Substitutions in a minibinder against Hyperthermus butylicus QueE

The starting design is a helical minibinder of 88 residues, set against a patch of loops and short helical stretches on 7-carboxy-7-deazaguanine synthase (QueE) from Hyperthermus butylicus. All structures and binding effects here are computed from modelled interfaces, and none is measured.

Target sequence: MSRSARRKTSALNTVLRVVEVFASIQGEGPFTGTYSVFVRLAGCNLRCPFCDTRYAWSLEAGKPLGVEELVEEIARYEPSLVVITGGEPLLQRHPLNSLVEGLESLGLRVQLETNGILPAPARDEQLWRVYHVVSPKDVPVRVPGAKLHPSWVDYARATGRAWFKFLVANEQHVREVAEYVAKLGIPRSRVYIMPLTPEKLDMKELLELHSRIASLAVKWRLNFSPRLHLLVQLP

Starting binder sequence: SDEFKKRFEEVVRKMEELIRRYEETGDEKYLEEALRLAEEAVRLARESGDPELISEALNLLAIVLFLLGRFEEADRVLEEAWKIWEEH

This is the structural model for those sequences.
Amino acid sequence: MSRSARRKTSALNTVLRVVEVFASIQGEGPFTGTYSVFVRLAGCNLRCPFCDTRYAWSLEAGKPLGVEELVEEIARYEPSLVVITGGEPLLQRHPLNSLVEGLESLGLRVQLETNGILPAPARDEQLWRVYHVVSPKDVPVRVPGAKLHPSWVDYARATGRAWFKFLVANEQHVREVAEYVAKLGIPRSRVYIMPLTPEKLDMKELLELHSRIASLAVKWRLNFSPRLHLLVQLP
Amino acid sequence: SDEFKKRFEEVVRKMEELIRRYEETGDEKYLEEALRLAEEAVRLARESGDPELISEALNLLAIVLFLLGRFEEADRVLEEAWKIWEEH
Repeated sequence: MSRSARRKTSALNTVLRVVEVFASIQGEGPFTGTYSVFVRLAGCNLRCPFCDTRYAWSLEAGKPLGVEELVEEIARYEPSLVVITGGEPLLQRHPLNSLVEGLESLGLRVQLETNGILPAPARDEQLWRVYHVVSPKDVPVRVPGAKLHPSWVDYARATGRAWFKFLVANEQHVREVAEYVAKLGIPRSRVYIMPLTPEKLDMKELLELHSRIASLAVKWRLNFSPRLHLLVQLP
Repeated sequence: SDEFKKRFEEVVRKMEELIRRYEETGDEKYLEEALRLAEEAVRLARESGDPELISEALNLLAIVLFLLGRFEEADRVLEEAWKIWEEH
């Protein structure tokens, strides 16, 4: 694609609706503990009762930001990981691909967080090359209309760049997750179970919940994801 | 019920292709056609009487409405999906 043609396409897709940009620690999933910059995109296609970022549901919660300016802002933090989250980031897929291109041109590592309802990246998308943590909402706590797109399993097998993370409260939930991932052919090495914390808990309750879910992860031979940022009281 | 599921899946597949074309071109005419297909998916799901298909179809409709910038309508559709789920 010529430089001129890329500029015209980029102009059409240079704006993202962004709720917030901030530095913190990735508290969940395979990159837990990594110094990260979070980019929270506005808009979500779900209304999960356990969502802890309800303020990002409406696209109107986001400010329009130019992709080039956003890349420069992110780069100033010198992150070890850029976490693109939201709402549901894939609702802004085209300008998101432009953001990923800009971040990768600076050698920045990118992780996307998604509910997996929209399809996995195609091979010709910039998103193809980044890491993905997919959080299906159809098991164990079923959110209406939340159905994991089957392309995510294919993408994970083809690339090794996707993991699947499930909120669980008890052993029955873990059993349901285990059955679900077995049916879909998702290997246990790609599966994380994470404590479901829909309400604010005191620190003792939060630690006890982590301990119970971690013990279940060991029992069921699944990976455990903490919510580390809650334990250390970071955003 | 199998016949409705097959028709539903075909409509959804066509809708996803139109969304992909919109993402490639920026041309909203693809979203307008996707909207018609999403509305057809909702009609098919309702005819089936299957609350899971209805909720799935409403979620797909909300996605298209969101991409078209019709956010209040998308919110109402998502609220309807929750009401149907709570009834079942």

Binder helices 3 and 4 supply most of the interface. On helix 3, Asn59 hydrogen-bonds to the backbone of target Asn45, Ile63 and Phe66 lie against target Leu91, and Glu52 and Glu56 pair with target Arg142 and Lys147. On helix 4, Asp75, Leu78 and Trp82 gather around target Arg47, while Trp82 and Trp85 both meet target Pro144. Helix 1 adds Glu16 at target His149 and Glu23 at target Arg93. This design is the first reference, and every substitution is in the binder.

1. Phe71Trp/Trp82Met changes two aromatic residues on helix 4. Phe71 touches target Leu59, while Trp82 contacts target Arg47, Pro49 and Pro144 and hydrogen-bonds to the Arg47 backbone. The candidate is computed to be unfavorable and is dropped. In a shifted pose, Trp71 still meets target Leu59, Met82 lies against target Arg47 and Trp57, and helix 1 loses several contacts. Removing the indole at 82 is a plausible cause, though neither substitution is isolated.

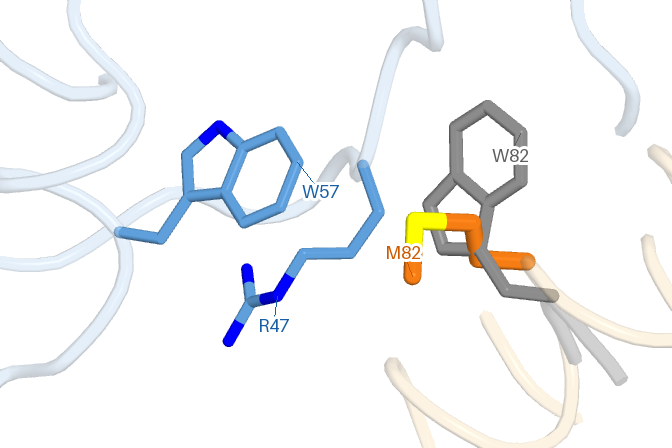
Trp82Met near target Arg47 and Trp57, with the old binder laid onto the new pose, the old side chain gray, the new one orange and target residues blue. Throughout, dashed lines are the polar contacts of just the one model drawn; the discussion ignores those that don't recur across predictions.

2. Phe66Tyr/Trp82Met pairs the same methionine with a hydroxyl on the helix 3 ring that touches target Gly43 and Leu91. The computed effect is strongly unfavorable, and the reference stands. The binder cannot be placed reliably, so there are no new contacts to interpret. A polar group may be awkward beside target Leu91, but that is conjecture.

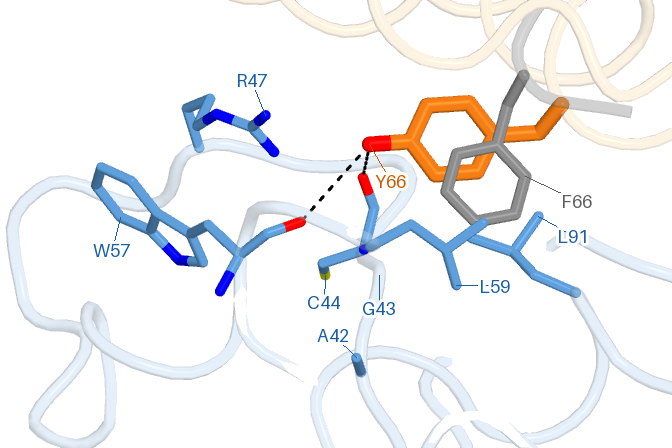
Phe66Tyr among target residues including Gly43, Cys44, Leu59 and Leu91.

3. Glu16Tyr replaces the helix 1 glutamate that hydrogen-bonds to target His149. This substitution is computed to be favorable and gives the new reference. Tyr16 rests against target Pro119 and His149 and hydrogen-bonds to the backbone of target Ile117. Tyrosine probably suits the site because its ring covers the two target rings while its hydroxyl still offers a polar contact.

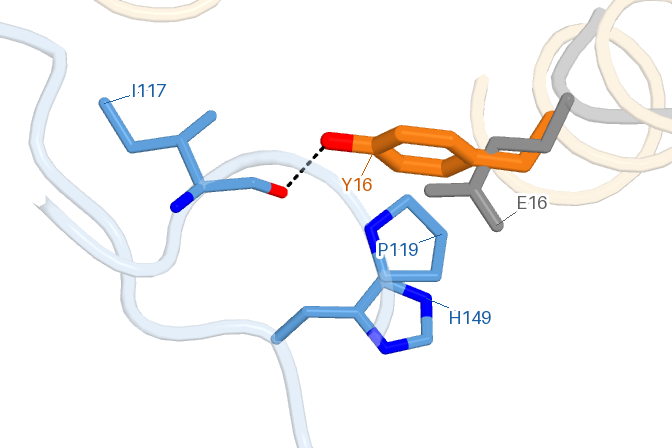
Glu16Tyr with target Ile117, Pro119 and His149.

4. Tyr16Glu/Ile63Met/Trp82Met restores the glutamate and introduces two methionines. In the reference, Ile63 on helix 3 touches target Asn45 and Leu118, and Trp82 touches target Pro49 and Pro144. The combination is computed to be strongly unfavorable and is discarded. The binder sits differently: Glu16 only grazes target His94, Met63 meets target Leu91, Arg93 and Leu118, and Met82 meets target Asn45, Leu46 and Arg47. Three more flexible side chains may define the original fit less well.

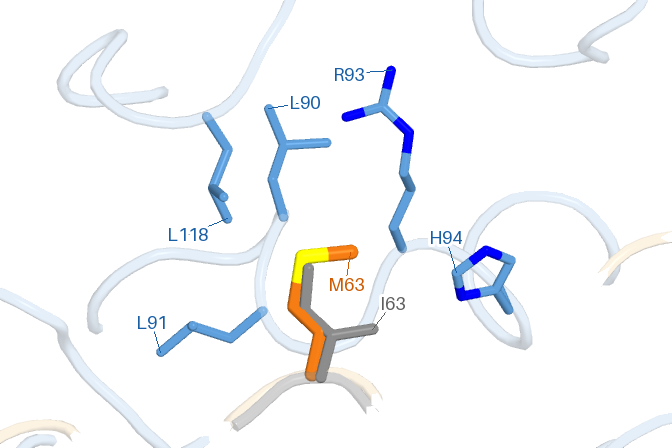
Ile63Met near target Leu91, Arg93 and Leu118, with the old binder laid onto the new pose.

5. Tyr16Glu/Trp82Met/Trp85Phe repeats two of those substitutions and shrinks Trp85, which lies against target Arg142 and Pro144 near the end of helix 4. It is computed to be unfavorable, leaving the reference in place. Glu16 returns to its hydrogen bond with target His149, Met82 keeps both target prolines, and Phe85 reaches only target Pro144. Binder Glu23 also loses its salt bridge. The smaller side chains likely cover less surface, even where their partners are unchanged.

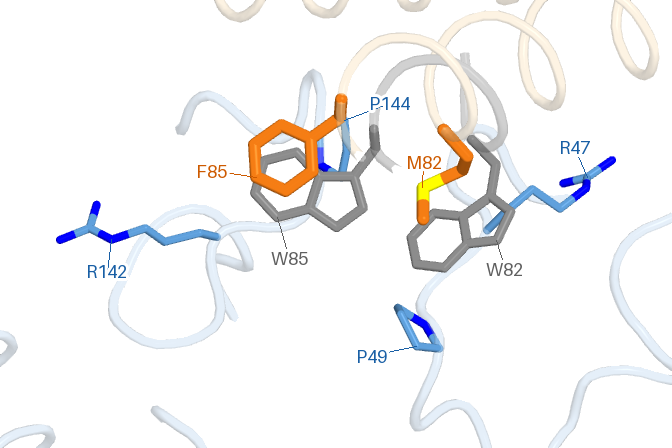
Trp82Met and Trp85Phe with target Arg47, Pro49, Arg142 and Pro144.

6. Tyr16Glu/Asp75Ala/Trp82Met removes the rings at 16 and 82 along with the helix 4 carboxylate that pairs with target Arg47. The result is computed to be strongly unfavorable, and nothing is kept. No dependable pose emerges. Losing the salt bridge may compound the loss of ring packing, but its share cannot be separated.

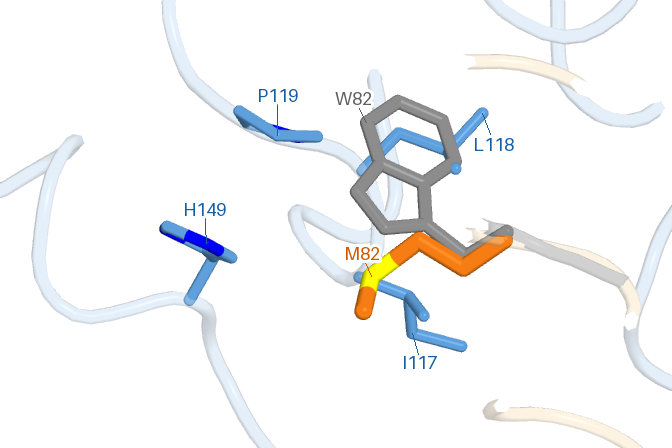
Trp82Met with target Ile117, Leu118, Pro119 and His149, the old binder laid onto the new pose.

7. Tyr16Glu/Arg20Leu/Trp82Met combines the same two ring removals with a change at Arg20, a helix 1 residue with no consistent target partner. Computed to be strongly unfavorable, the candidate is set aside. Neither Glu16 nor Leu20 holds a contact, and Met82 touches only target Arg47. Binder Trp85 picks up target Pro49 and Val143, while Glu23 loses its salt bridge. Weaker anchoring at both 16 and 82 is a likely factor; the contacts do not show what Leu20 contributes.

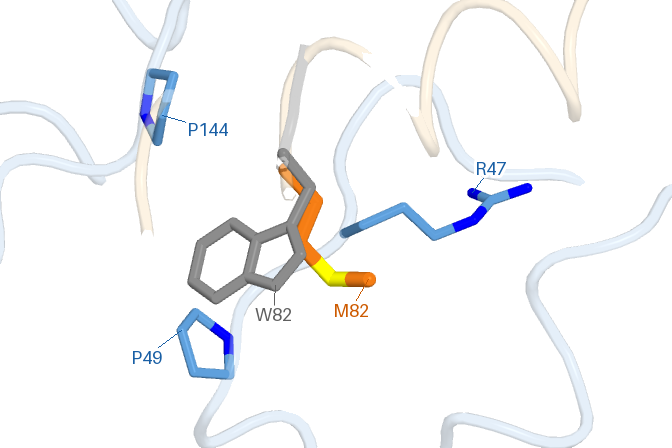
Trp82Met with target Arg47, Pro49 and Pro144.

8. Ala62Ser/Phe71Trp adds a hydroxyl to a helix 3 alanine with no regular target contact and enlarges the ring on target Leu59. The pair is computed to be favorable, and both substitutions join Tyr16 in the reference. Trp71 spreads across target Arg17, Leu59 and Glu60, whereas Ser62 just brushes target Asn45. The broader ring may explain the gain, although it is not tested alone. In candidate 1, alongside Met82, it reaches only target Leu59, so any benefit seems to depend on context.

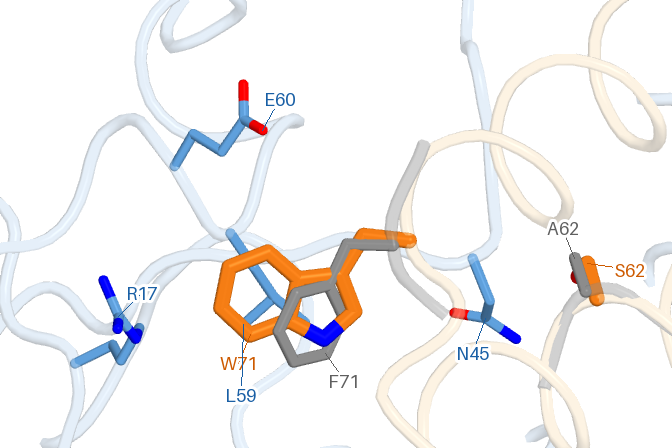
Phe71Trp and Ala62Ser with target Arg17, Asn45, Leu59 and Glu60.

9. Glu28Lys/Glu52Asp/Glu56Tyr alters three acidic residues. Glu28 on helix 2 and Glu52 have no persistent contact in this reference, while Glu56 pairs with target Lys147. The computed effect is neutral, so the reference stays. Lys28 finds no partner, Asp52 forms a salt bridge with target Arg142, and Tyr56 lies against target Gly145 and Lys147. The new contacts may simply offset the ion pair lost at 56.

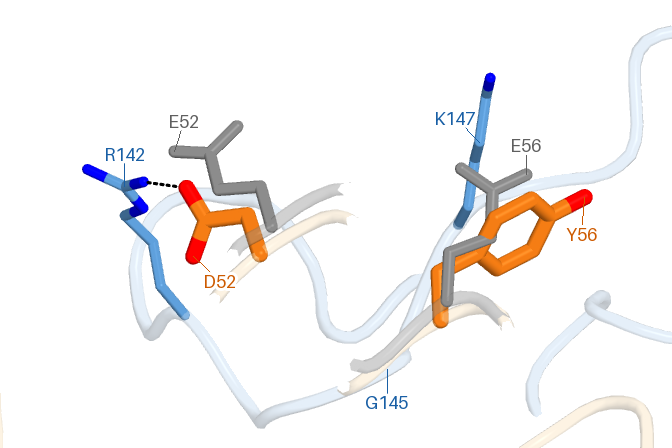
Glu56Tyr and Glu52Asp with target Arg142, Gly145 and Lys147.

10. Glu52Asp/Glu56Tyr/Trp85Tyr repeats the two helix 3 substitutions and replaces the indole on target Arg142 and Pro144. Predicted binding is essentially unchanged, and the candidate is not adopted. Tyr56 sits as in candidate 9, but Asp52 has no stable partner. Tyr85 keeps target Pro144 and hydrogen-bonds to the backbone of target Arg142, while binder Tyr22 and Thr25 reach target Arg7 and Ser4. The added hydrogen bonds apparently bring no net advantage.

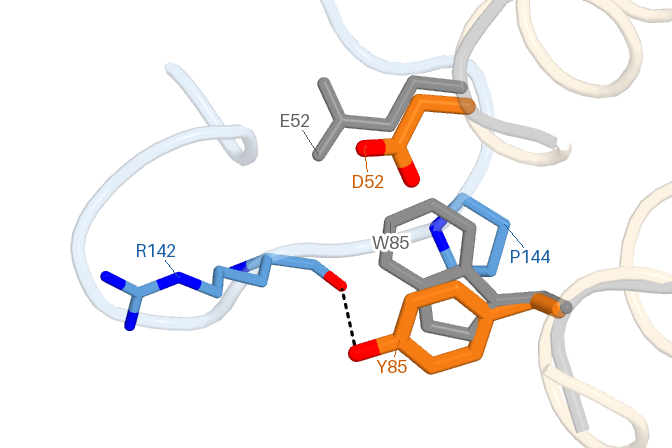
Trp85Tyr and Glu52Asp with target Arg142 and Pro144.

11. Leu78Asp/Trp85Tyr combines that tyrosine with a charge in place of the helix 4 leucine lying against target Asn45 and Arg47. This candidate is computed to be strongly unfavorable and is dropped. Asp78 still touches target Asn45 and forms a salt bridge with target Arg47, Tyr85 touches only target Pro144, and binder Asn59 loses target Gly145. Since Tyr85 is tolerated in candidate 10, suspicion falls on the aspartate. Its ion pair may not repay the cost of stripping water from a carboxylate and giving up nonpolar packing.

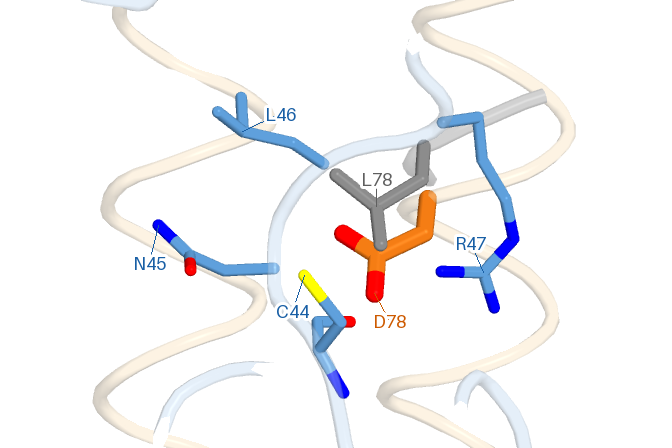
Leu78Asp with target Cys44, Asn45, Leu46 and Arg47.

12. Phe66Leu/Trp85Tyr pairs the tyrosine with a smaller residue at 66, where phenylalanine now contacts target Cys44, Asn45, Leu59 and Leu91. The computed effect is slightly favorable, and both substitutions enter the reference. Leu66 retains target Asn45 and Leu91, and Tyr85 retains target Pro144. Some packing is lost elsewhere, but binder Glu72 also no longer sits close to target Glu60. Reduced repulsion could help, though the contacts do not clearly explain this small gain.

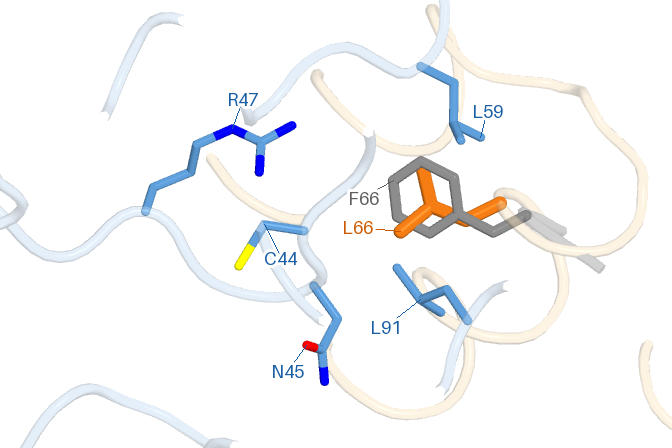
Phe66Leu with target Cys44, Asn45, Arg47, Leu59 and Leu91.

13. Glu52Asp/Ser62Asn/Ala81Ser changes three lightly engaged positions. Glu52 has no lasting partner, Ser62 grazes target Asn45, and Ala81 on helix 4 grazes target Pro144. The set is computed to be neutral and is not carried forward. Asn62 gains a hydrogen bond to the backbone of target Asn45 as binder Asn59 loses its own, while Asp52 and Ser81 add nothing new. With other contacts also coming and going, this looks like an even exchange.

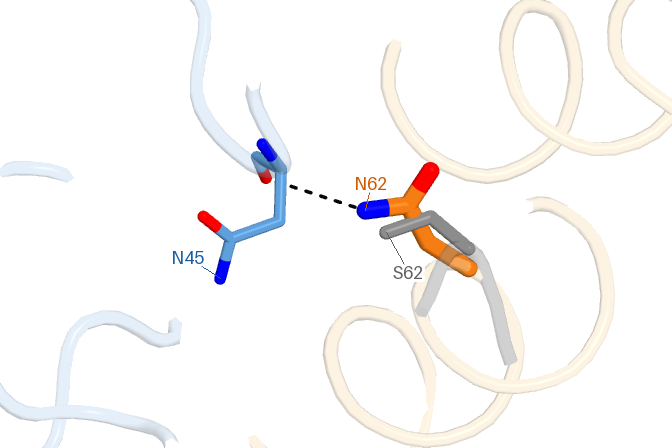
Ser62Asn beside target Asn45.

14. Leu78Gln puts an uncharged polar residue in place of the leucine on target Asn45 and Arg47. On its own, it is computed to be unfavorable, and leucine stays. Gln78 hydrogen-bonds to the backbone of target Asn45 but gives up the leucine's packing. Binder Trp71 and Trp82 also lose their packing against target Leu59 and Arg47, respectively. Together with candidate 11, this suggests that nonpolar bulk at 78 helps seat helix 4.

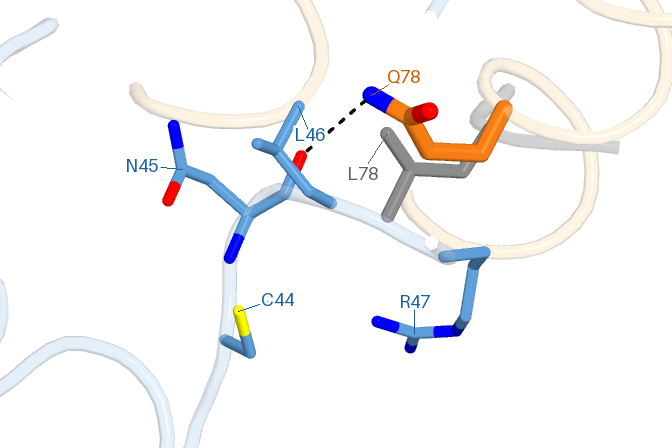
Leu78Gln with target Cys44, Asn45, Leu46 and Arg47.

15. Leu68Lys places a charge at a helix 3 position with no sustained target contact. It is computed to make little difference, and the reference is retained. Lys68 is likewise unengaged. Elsewhere, binder Glu52 gains a salt bridge, Glu56 loses one, and the Gly26 backbone hydrogen-bonds to target Lys8. Position 68 probably tolerates the change because it lies outside the interface.

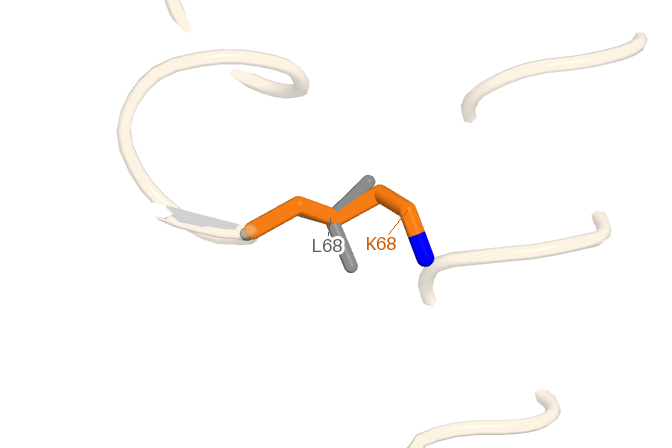
Leu68Lys, with no target residue near enough to be drawn.

The best design overall is candidate 12, which carries Glu16Tyr/Ala62Ser/Phe66Leu/Phe71Trp/Trp85Tyr. Its binding is computed to be far more favorable than that of the starting design, and its interface is modelled with confidence.

Final binder sequence: SDEFKKRFEEVVRKMYELIRRYEETGDEKYLEEALRLAEEAVRLARESGDPELISEALNLLSIVLLLLGRWEEADRVLEEAWKIYEEH

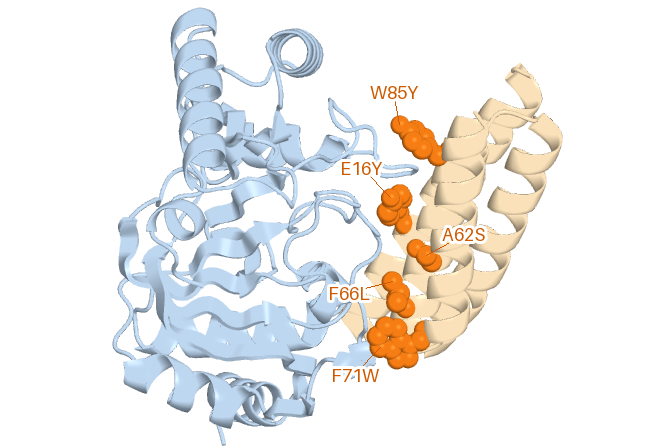
The final complex, with the target pale blue, the binder pale orange and the side chains that differ from the start as orange spheres.

For this target, the predictions favor broad aromatic side chains around a nonpolar center. The clearest gain is tyrosine at binder position 16, against target Pro119 and His149. Tryptophan at 71, over target Leu59 and Glu60, is favored in combination with Ser62. Tryptophan at 82 spans target Arg47, Pro49 and Pro144, and every candidate with methionine there fares worse, although always with other substitutions present. In the center, the preferred model keeps binder Leu78 against target Asn45 and Arg47, with Ile63, Leu66 and Leu67 covering the patch formed by target Leu91 and Leu118.

That model also retains the hydrogen bond from binder Asn59 and the salt bridges from binder Glu23, Glu56 and Asp75 to target Arg93, Lys147 and Arg47, though none is tested alone. Binder position 85 accepts tryptophan or tyrosine against target Pro144, and positions 28, 52, 56, 62, 68 and 81 appear to tolerate the changes tried. The predictions argue against replacing the rings at 16 and 82 with flexible chains, and against a polar or charged residue at 78, even one that gains a hydrogen bond or salt bridge.